# Side-chain substitutions in a nanobody directed at a Streptomyces MarR regulator

The target was a MarR family transcriptional regulator from Streptomyces.

Target sequence: MITPTKGIAPDRCLLAVGAQVLLQLDEPRSVSQTWARLKTWRAGHGHSSPVSFGWFVLALDVLYSMGAIELDQDILVARSMHAAPLER

Starting nanobody, numbered sequentially: QVQLQESGGGLVQAGDSLRLSCAASGRSFSSLNVGWFRQAPGKEREFVAGIYRIFNAKHYADFVKGRFTISRDNVKNTVYLQMNSLKPEDTAVYYCAADSGRYIDFETDEMDYWGQGTQVTVSS

Structure prediction before any mutation:
């Protein structure tokens, strides 16, 4: 019997999941809208893997710390088309 | 050290609404992932709804989407579960739980702190 290996989820690269999240932000979207789109996108591209909502939130946190997304109230906005805030 | 206290449970009729509250002491809820779980007699404790410390992201079990809403009031240091359109199968002891990790899937074994629970009984 094979069960999902959520405890071994680190073999899924957070940067890869983060890049996939950014593809869903072709326009500003809520967190829940982005999650729904990510799940559909992954299923359509052979990624039926067990990326959990917790991994999704962690990926958002990584993207935010890198300056790749912003949160405006409940809305995520991608910033990957111009310079990330490297001057910190 | 965090202490959690649930309130707002009771006996209601099918179709009614209830709002559960979970108050924390010892630490701000803004730094915690907070979830609601429930346990009916003879069943395992199951996830109902969670609110992440990051982005206030909200996640719901499939069986409660659309009927329940989780929210957090950082001023009152309280998390709420608004339960609408209650059904008899919602009858359970409801527990508030919290964790401080950056990653969580709201599994019961991931939660560091638990309240004592509040009984919700929905009669037909």
């Amino acid at each position: 019997m094979i069960t999902p290996t959520k405890g071994i989820a680190p073999d899924r690269c957070l940067l890869a999941v983060g890049a996939q999240v950014l593809l869903q932000l072709d326009e500003p979207r809520s967190v829940s809208q982005t999650w729904a789109r990510l799940k559909t996108w992954r299923a359509g591209h052979g990624h039926s893997s067990p990326v959990s909502f917790g991994w999704f939130v962690l990926a958002l946190d990584v993207l935010y710390s890198m300056g790749a997304i912003e949160l405006d109230q409940d809305i995520l906005v991608a910033r990957s088309m111009h310079a990330a805030p490297l001057e910190r | 050290q965090v202490q959690l206290q649930e309130s707002g449970g009771g006996l209601v009729q099918a179709g009614d609404s209830l709002r559960l509250s979970c108050a924390a002491s010892g630490r701000s809820f803004s730094s915690l992932n907070v979830g609601w779980f429930r346990q009916a007699p003879g069943k395992e404790r199951e996830f109902v709804a969670g609110i992440y410390r990051i982005f206030n992201a909200k996640h719901y079990a499939d069986f409660v989407k659309g009927r329940f809403t989780i929210s957090r009031d950082n001023v009152k240091n309280t998390v709420y579960l608004q339960m609408n359109s209650l059904k008899p199968e919602d009858t359970a002891v409801y527990y508030c739980a919290a964790d401080s990790g950056r990653y969580i899937d709201f599994e019961t074994d991931e939660m560091d702190y638990w309240g004592q629970g509040t009984q919700v009984t929905v009669s037909s």

All structures and outcomes described here were predicted by models, and none was tested experimentally.

## CDR2 and CDR3 on the helical face

The first step made Y52→N/F55→Y in the binder's CDR2. Y52 had rested on target F53, G54 and V57, and F55 on target L60, D61, Y64 and L71. Here the substitutions lowered predicted binding, and the starting design remained the current lead. The binder shifted, with N52 reaching only F53, while Y55 hydrogen-bonded to D61 but left Y64. The new polar contact apparently did not repay the disturbed packing.

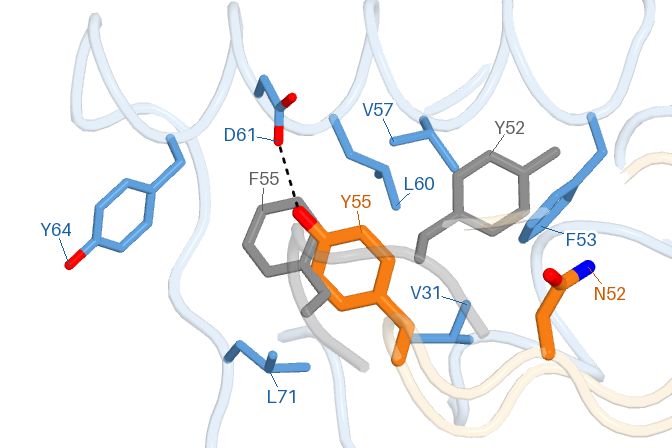
Binder F55→Y/Y52→N near target F53, V57, D61 and Y64, with old side chains gray, new ones orange and target residues blue. In every panel, a dashed line is a polar contact in that particular model; a bond that most other predictions lack is treated as absent in the text.

The next step, F55→L/R102→Y, replaced the same phenylalanine and a CDR3 arginine that formed a salt bridge with target D61. With these substitutions in the binder, predicted affinity rose, and the variant became the current lead. L55 still packed against target L60, Y64 and L71. Y102 hydrogen-bonded to D61 and lay against target I2 and L58, while binder Y103 gained a hydrogen bond to target S52. Leucine may have suited its nonpolar patch, or tyrosine added useful packing, but their contributions were not separated.

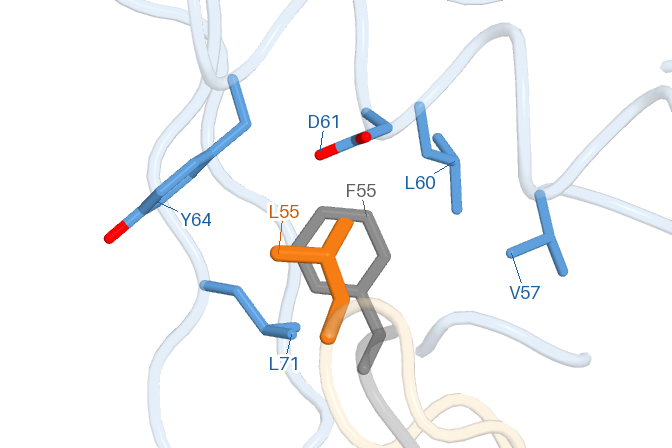
Binder F55→L beside target L60, Y64 and L71.

In K58→I/Y103→D, the binder's K58 had only grazed target F53, whereas Y103 had bonded to target S52 and covered G54, W55 and L58. Predicted binding moved sharply downward. I58 made only glancing contacts, D103 retained just target L58, and binder Y102 lost its bond to D61. A short, charged side chain was probably a poor replacement for a ring on this largely nonpolar surface.

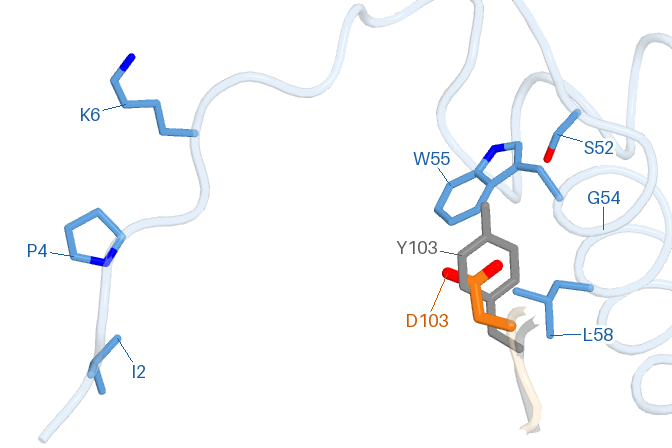
Binder Y103→D near target S52, G54, W55 and L58.

The step Y52→I/L55→Y changed the tyrosine over target F53, G54 and V57 and the leucine against target L60, Y64 and L71. Following this, the binder was predicted to bind far more weakly. No reliable complex emerged, so contacts could not explain the result, although both replacements altered the shape of a packing side chain.

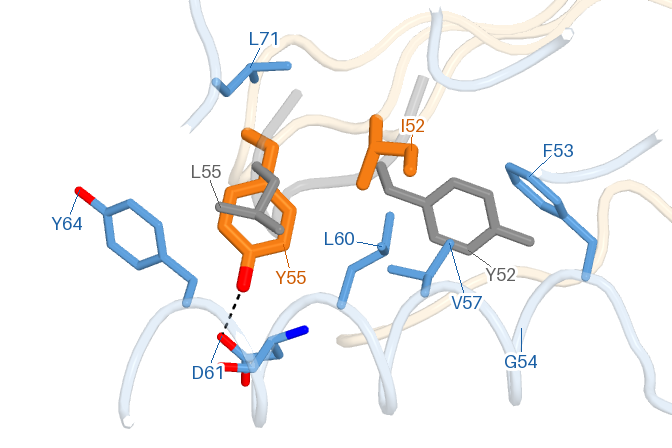
Binder L55→Y/Y52→I near target F53, V57, L60 and Y64.

Next came I54→T/Y102→P. Binder I54 had lain against target V57 and D61, and Y102 had spanned target I2, L58 and D61. Here modelled binding dropped steeply. T54 kept only D61, and P102 merely brushed L58. The smaller, more polar threonine may have covered the helix less well, but its effect could not be distinguished from the proline's.

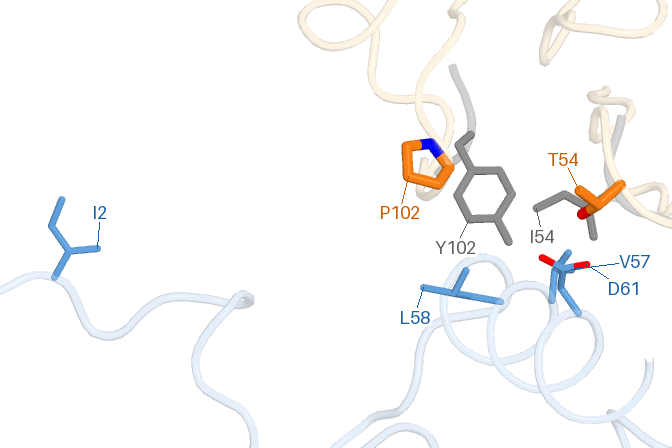
Binder I54→T/Y102→P near target I2, V57, L58 and D61.

## The surface around target S52 and G54

The step L55→F/Y103→F restored the original ring against target L60, Y64 and L71 and removed the hydroxyl that bonded to target S52. With both in the binder, predicted affinity fell. F103 still covered target G54, W55 and L58 but could not bond to S52, and F55 regained its original contacts. The hydroxyl may therefore have helped, though the reversion at position 55 could also account for the decline.

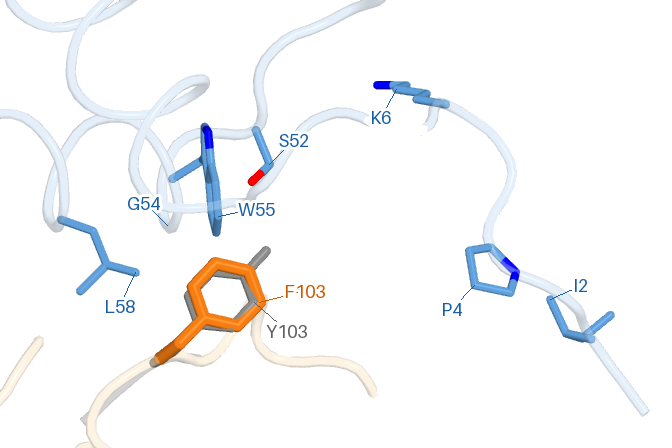
Binder Y103→F beside target S52, G54, W55 and L58.

With I54→R/Y103→D, charges replaced the isoleucine on target V57 and D61 and the tyrosine over target S52, G54, W55 and L58. The predicted change in binding was strongly downward, and the binder could not be placed with confidence. Arginine might in principle pair with D61, but both charges probably came at the expense of nonpolar packing.

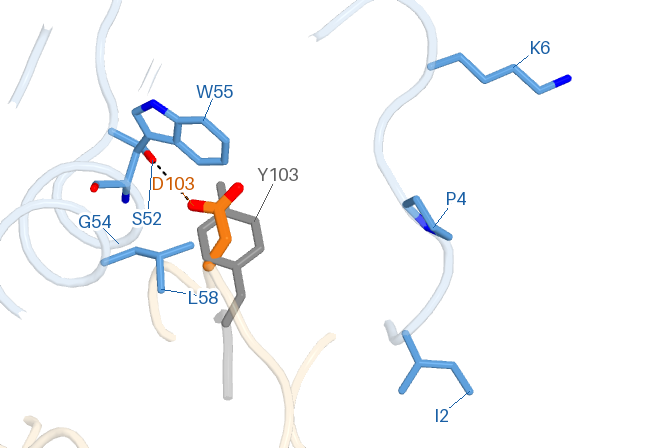
Binder Y103→D with target S52, W55 and L58.

The step H59→Y/D105→Q altered a histidine resting on target F53 and an aspartate hydrogen-bonded to target S52 and the backbone of G54. Afterwards, the binder was expected to bind much more weakly. Y59 preserved the F53 contact, but Q105 only leaned on S52, and binder Y102 lost its bond to D61. The longer, neutral glutamine probably could not reproduce the aspartate's hydrogen-bond geometry.

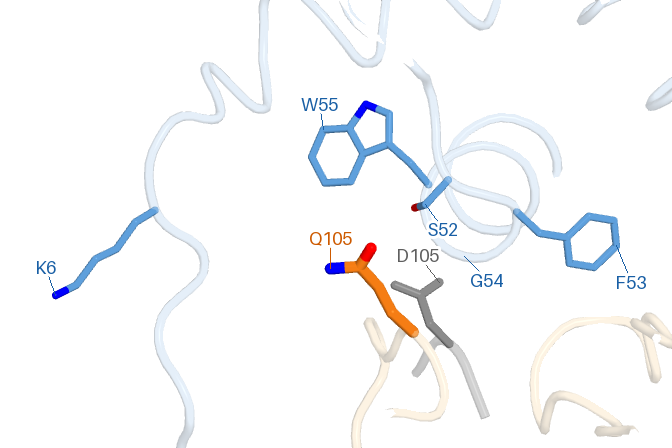
Binder D105→Q near target S52, F53 and G54.

In A57→V/Y103→L, the binder's alanine had touched target V57, and its tyrosine had covered target G54, W55 and L58 while bonding to S52. Here the pair greatly lowered predicted binding. The new valine added target F53, but L103 found no stable partner and the binder moved. Despite a new backbone bond from binder I104 to target G54, binder D105 lost its own bond there. Hydrophobicity alone seemed insufficient at position 103.

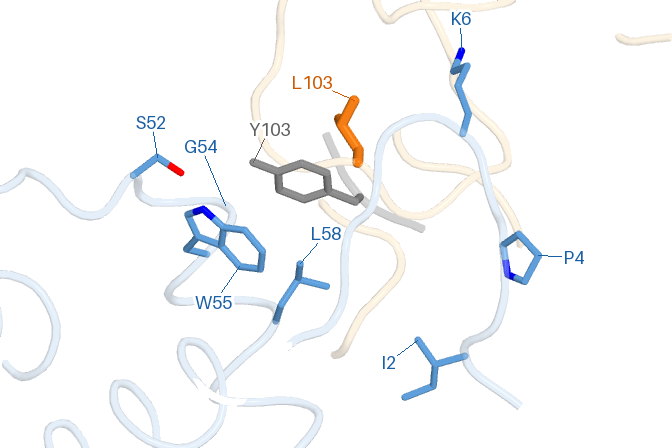
Binder Y103→L near target S52, G54, W55 and L58.

The step Y102→P/Y103→D replaced both adjacent CDR3 tyrosines, which together reached target I2, S52, G54, W55, L58 and D61. Once these substitutions were introduced, computed affinity fell a long way, and no dependable binding mode remained. The decline echoed the earlier variants carrying D103, plausibly for the same loss of aromatic cover.

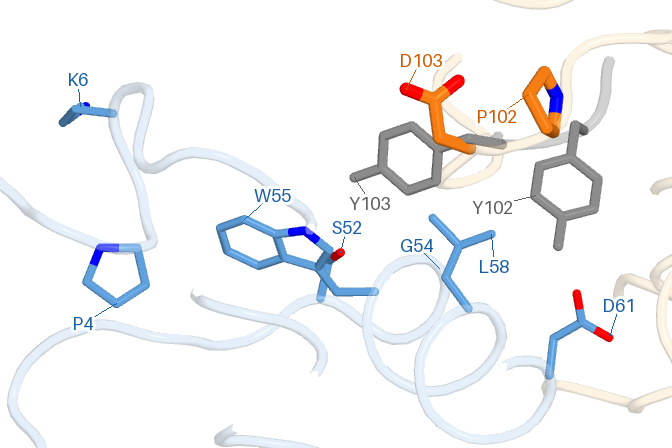
Binder Y103→D/Y102→P near target S52, W55, L58 and D61.

## The stretch from target F53 to L71

For Y52→D/L55→F, the outgoing residues were the tyrosine on target F53, G54 and V57 and the leucine on target L60, Y64 and L71. Predicted binding went markedly downward, leaving the binder's position uncertain. Since F55 had been accommodated in earlier complexes, the likelier cause was the aspartate, a charge facing nonpolar residues.

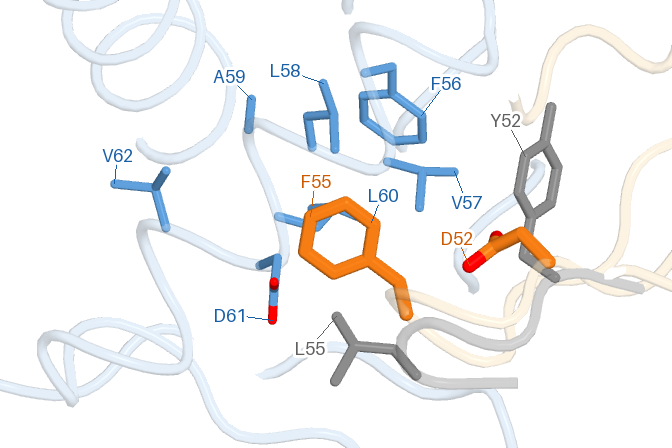
Binder L55→F/Y52→D, overlaid on the earlier design's pose, near target V57, L60 and D61.

The step L55→Q/Y102→D put polar groups where leucine had met target L60, Y64 and L71 and tyrosine had met target I2, L58 and D61. The resulting binder was predicted to bind far less strongly and had no trustworthy pose. Glutamine probably suited the hydrophobic patch poorly, and aspartate may have been repelled by D61.

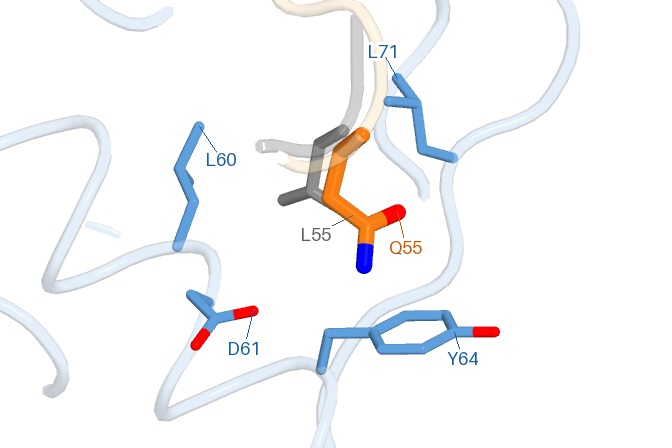
Binder L55→Q beside target L60, Y64 and L71.

Then Y52→R/Y102→L exchanged the ring over target F53, G54 and V57 and the ring beside target I2, L58 and D61. Here predicted binding declined severely, and the model settled on no clear arrangement. A flexible, charged arginine was plausibly a poor match for the surface under Y52, although the leucine's part remained unknown.

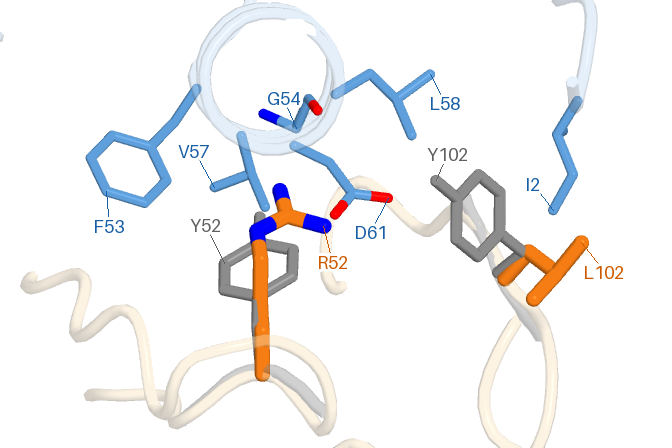
Binder Y52→R/Y102→L, superposed on the earlier design's pose, near target F53, V57, L58 and D61.

The step Y52→W/Y103→S enlarged the side chain on target F53, G54 and V57 and shortened the one on target S52, G54, W55 and L58. With these in place, expected affinity fell heavily, and no credible complex was obtained. Serine retained a hydroxyl but presumably lacked tyrosine's reach and packing area, while tryptophan may have been too bulky.

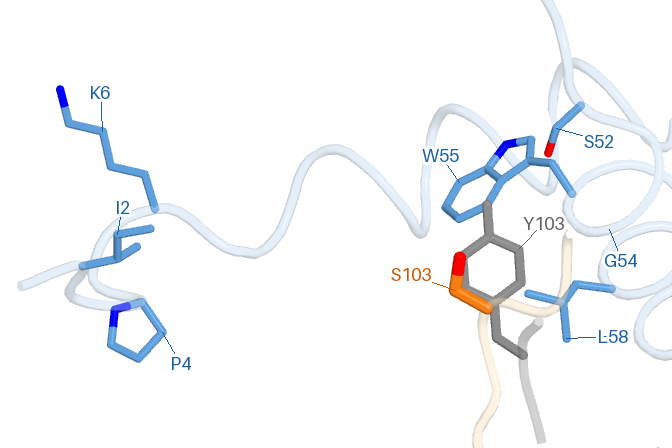
Binder Y103→S near target S52, G54, W55 and L58.

In L55→M/Y102→V, nonpolar residues replaced the leucine against target L60, Y64 and L71 and the tyrosine against target I2, L58 and D61. The direction of predicted binding was steeply downward. M55 kept the leucine's partners, while V102 scarcely reached L58. Methionine's flexibility or valine's effect on loop shape may have mattered, but the contacts did not establish a cause.

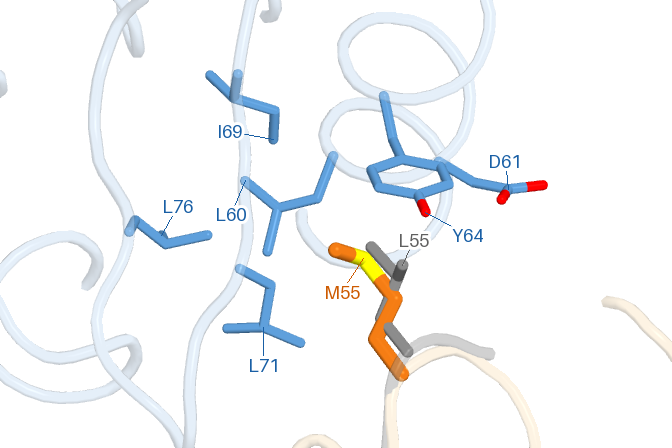
Binder L55→M beside target L60, Y64 and L71.

The step K58→T/Y103→D changed the binder lysine that skimmed target F53 and the tyrosine spanning target S52, G54, W55 and L58. Following these substitutions, modelled binding was far weaker, with no well-defined pose. D103 had now accompanied large declines alongside different partners, which made it the probable cause.

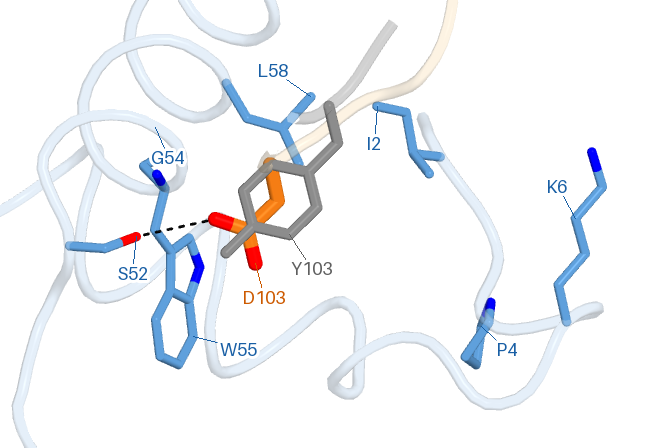
Binder Y103→D facing target S52, G54, W55 and L58.

With Y52→H/L55→S, smaller residues replaced the tyrosine on target F53, G54 and V57 and the leucine on target L60, Y64 and L71. Here predicted binding was greatly reduced, and the binder's placement was unresolved. Both replacements offered less nonpolar surface, probably leaving these patches poorly covered.

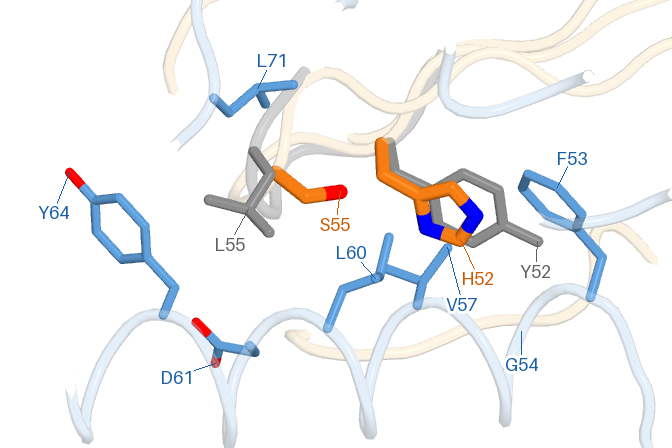
Binder L55→S/Y52→H, laid over the earlier design's pose, near target F53, V57, L60 and Y64.

The step A57→I/Y102→P replaced the alanine touching target V57 and the tyrosine contacting target I2, L58 and D61. When these entered the binder, predicted affinity rose, and the variant became the current lead. I57 packed against target V31, F53, V57 and L71, and binder I54 traded target V57 for Y64. P102 only skirted L58 and D61. The isoleucine probably filled a hydrophobic space that alanine had left open, though it was never tried alone. A hydrogen bond to D61 was evidently dispensable here, suggesting that the earlier declines with proline owed much to the accompanying substitutions.

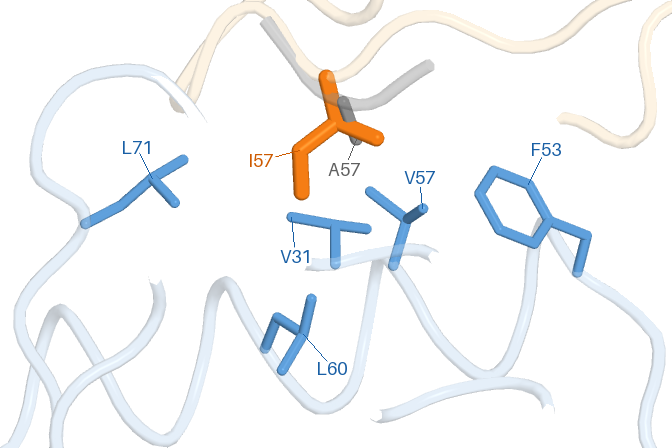
Binder A57→I among target V31, F53, V57 and L71.

From this new lead, L55→K/D105→T changed the leucine against target L60, Y64 and L71 and the aspartate bonded to target S52 and G54. Predicted binding turned sharply downward, and no convincing complex was found. Lysine probably brought an unfavorable charge to the hydrophobic patch, while threonine may have been unable to maintain the aspartate's bonds.

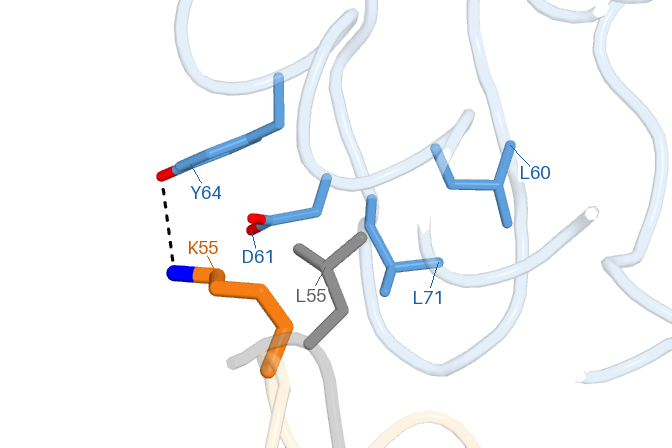
Binder L55→K near target L60, D61, Y64 and L71.

## The interface as a whole

The best design carried F55→L/A57→I/R102→P relative to the start. It had a confidently modelled interface and was predicted to bind far better than the starting nanobody.

Final sequence: QVQLQESGGGLVQAGDSLRLSCAASGRSFSSLNVGWFRQAPGKEREFVAGIYRILNIKHYADFVKGRFTISRDNVKNTVYLQMNSLKPEDTAVYYCAADSGPYIDFETDEMDYWGQGTQVTVSS

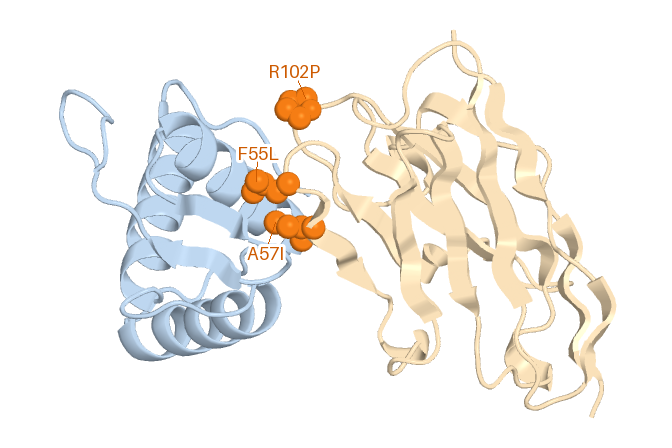
The whole final complex, with the target pale blue, the binder pale orange and side chains differing from the start as orange spheres.

The predictions favored hydrophobic side chains of suitable shape along the target's helical face, although the paired substitutions left individual assignments inferential. In CDR2, they favored leucine at 55 against target L60, Y64 and L71, isoleucine at 57 among target V31, F53, V57 and L71, and tyrosine at 52 over target F53, G54 and V57. Binder I54, on target D61 and Y64, and H59, on target F53, completed this surface.

In CDR3, they favored tyrosine at 103, with its ring on target G54, W55 and L58 and its hydroxyl at S52, and aspartate at 105, bonded to target S52 and the G54 backbone. Position 102 could hold tyrosine or, alongside I57, proline, so a salt bridge to target D61 appeared unnecessary. The changes the predictions disfavored were charged or small polar residues at binder positions 52, 54, 55 and 103, and any of the tested replacements for Y52, Y103 or D105.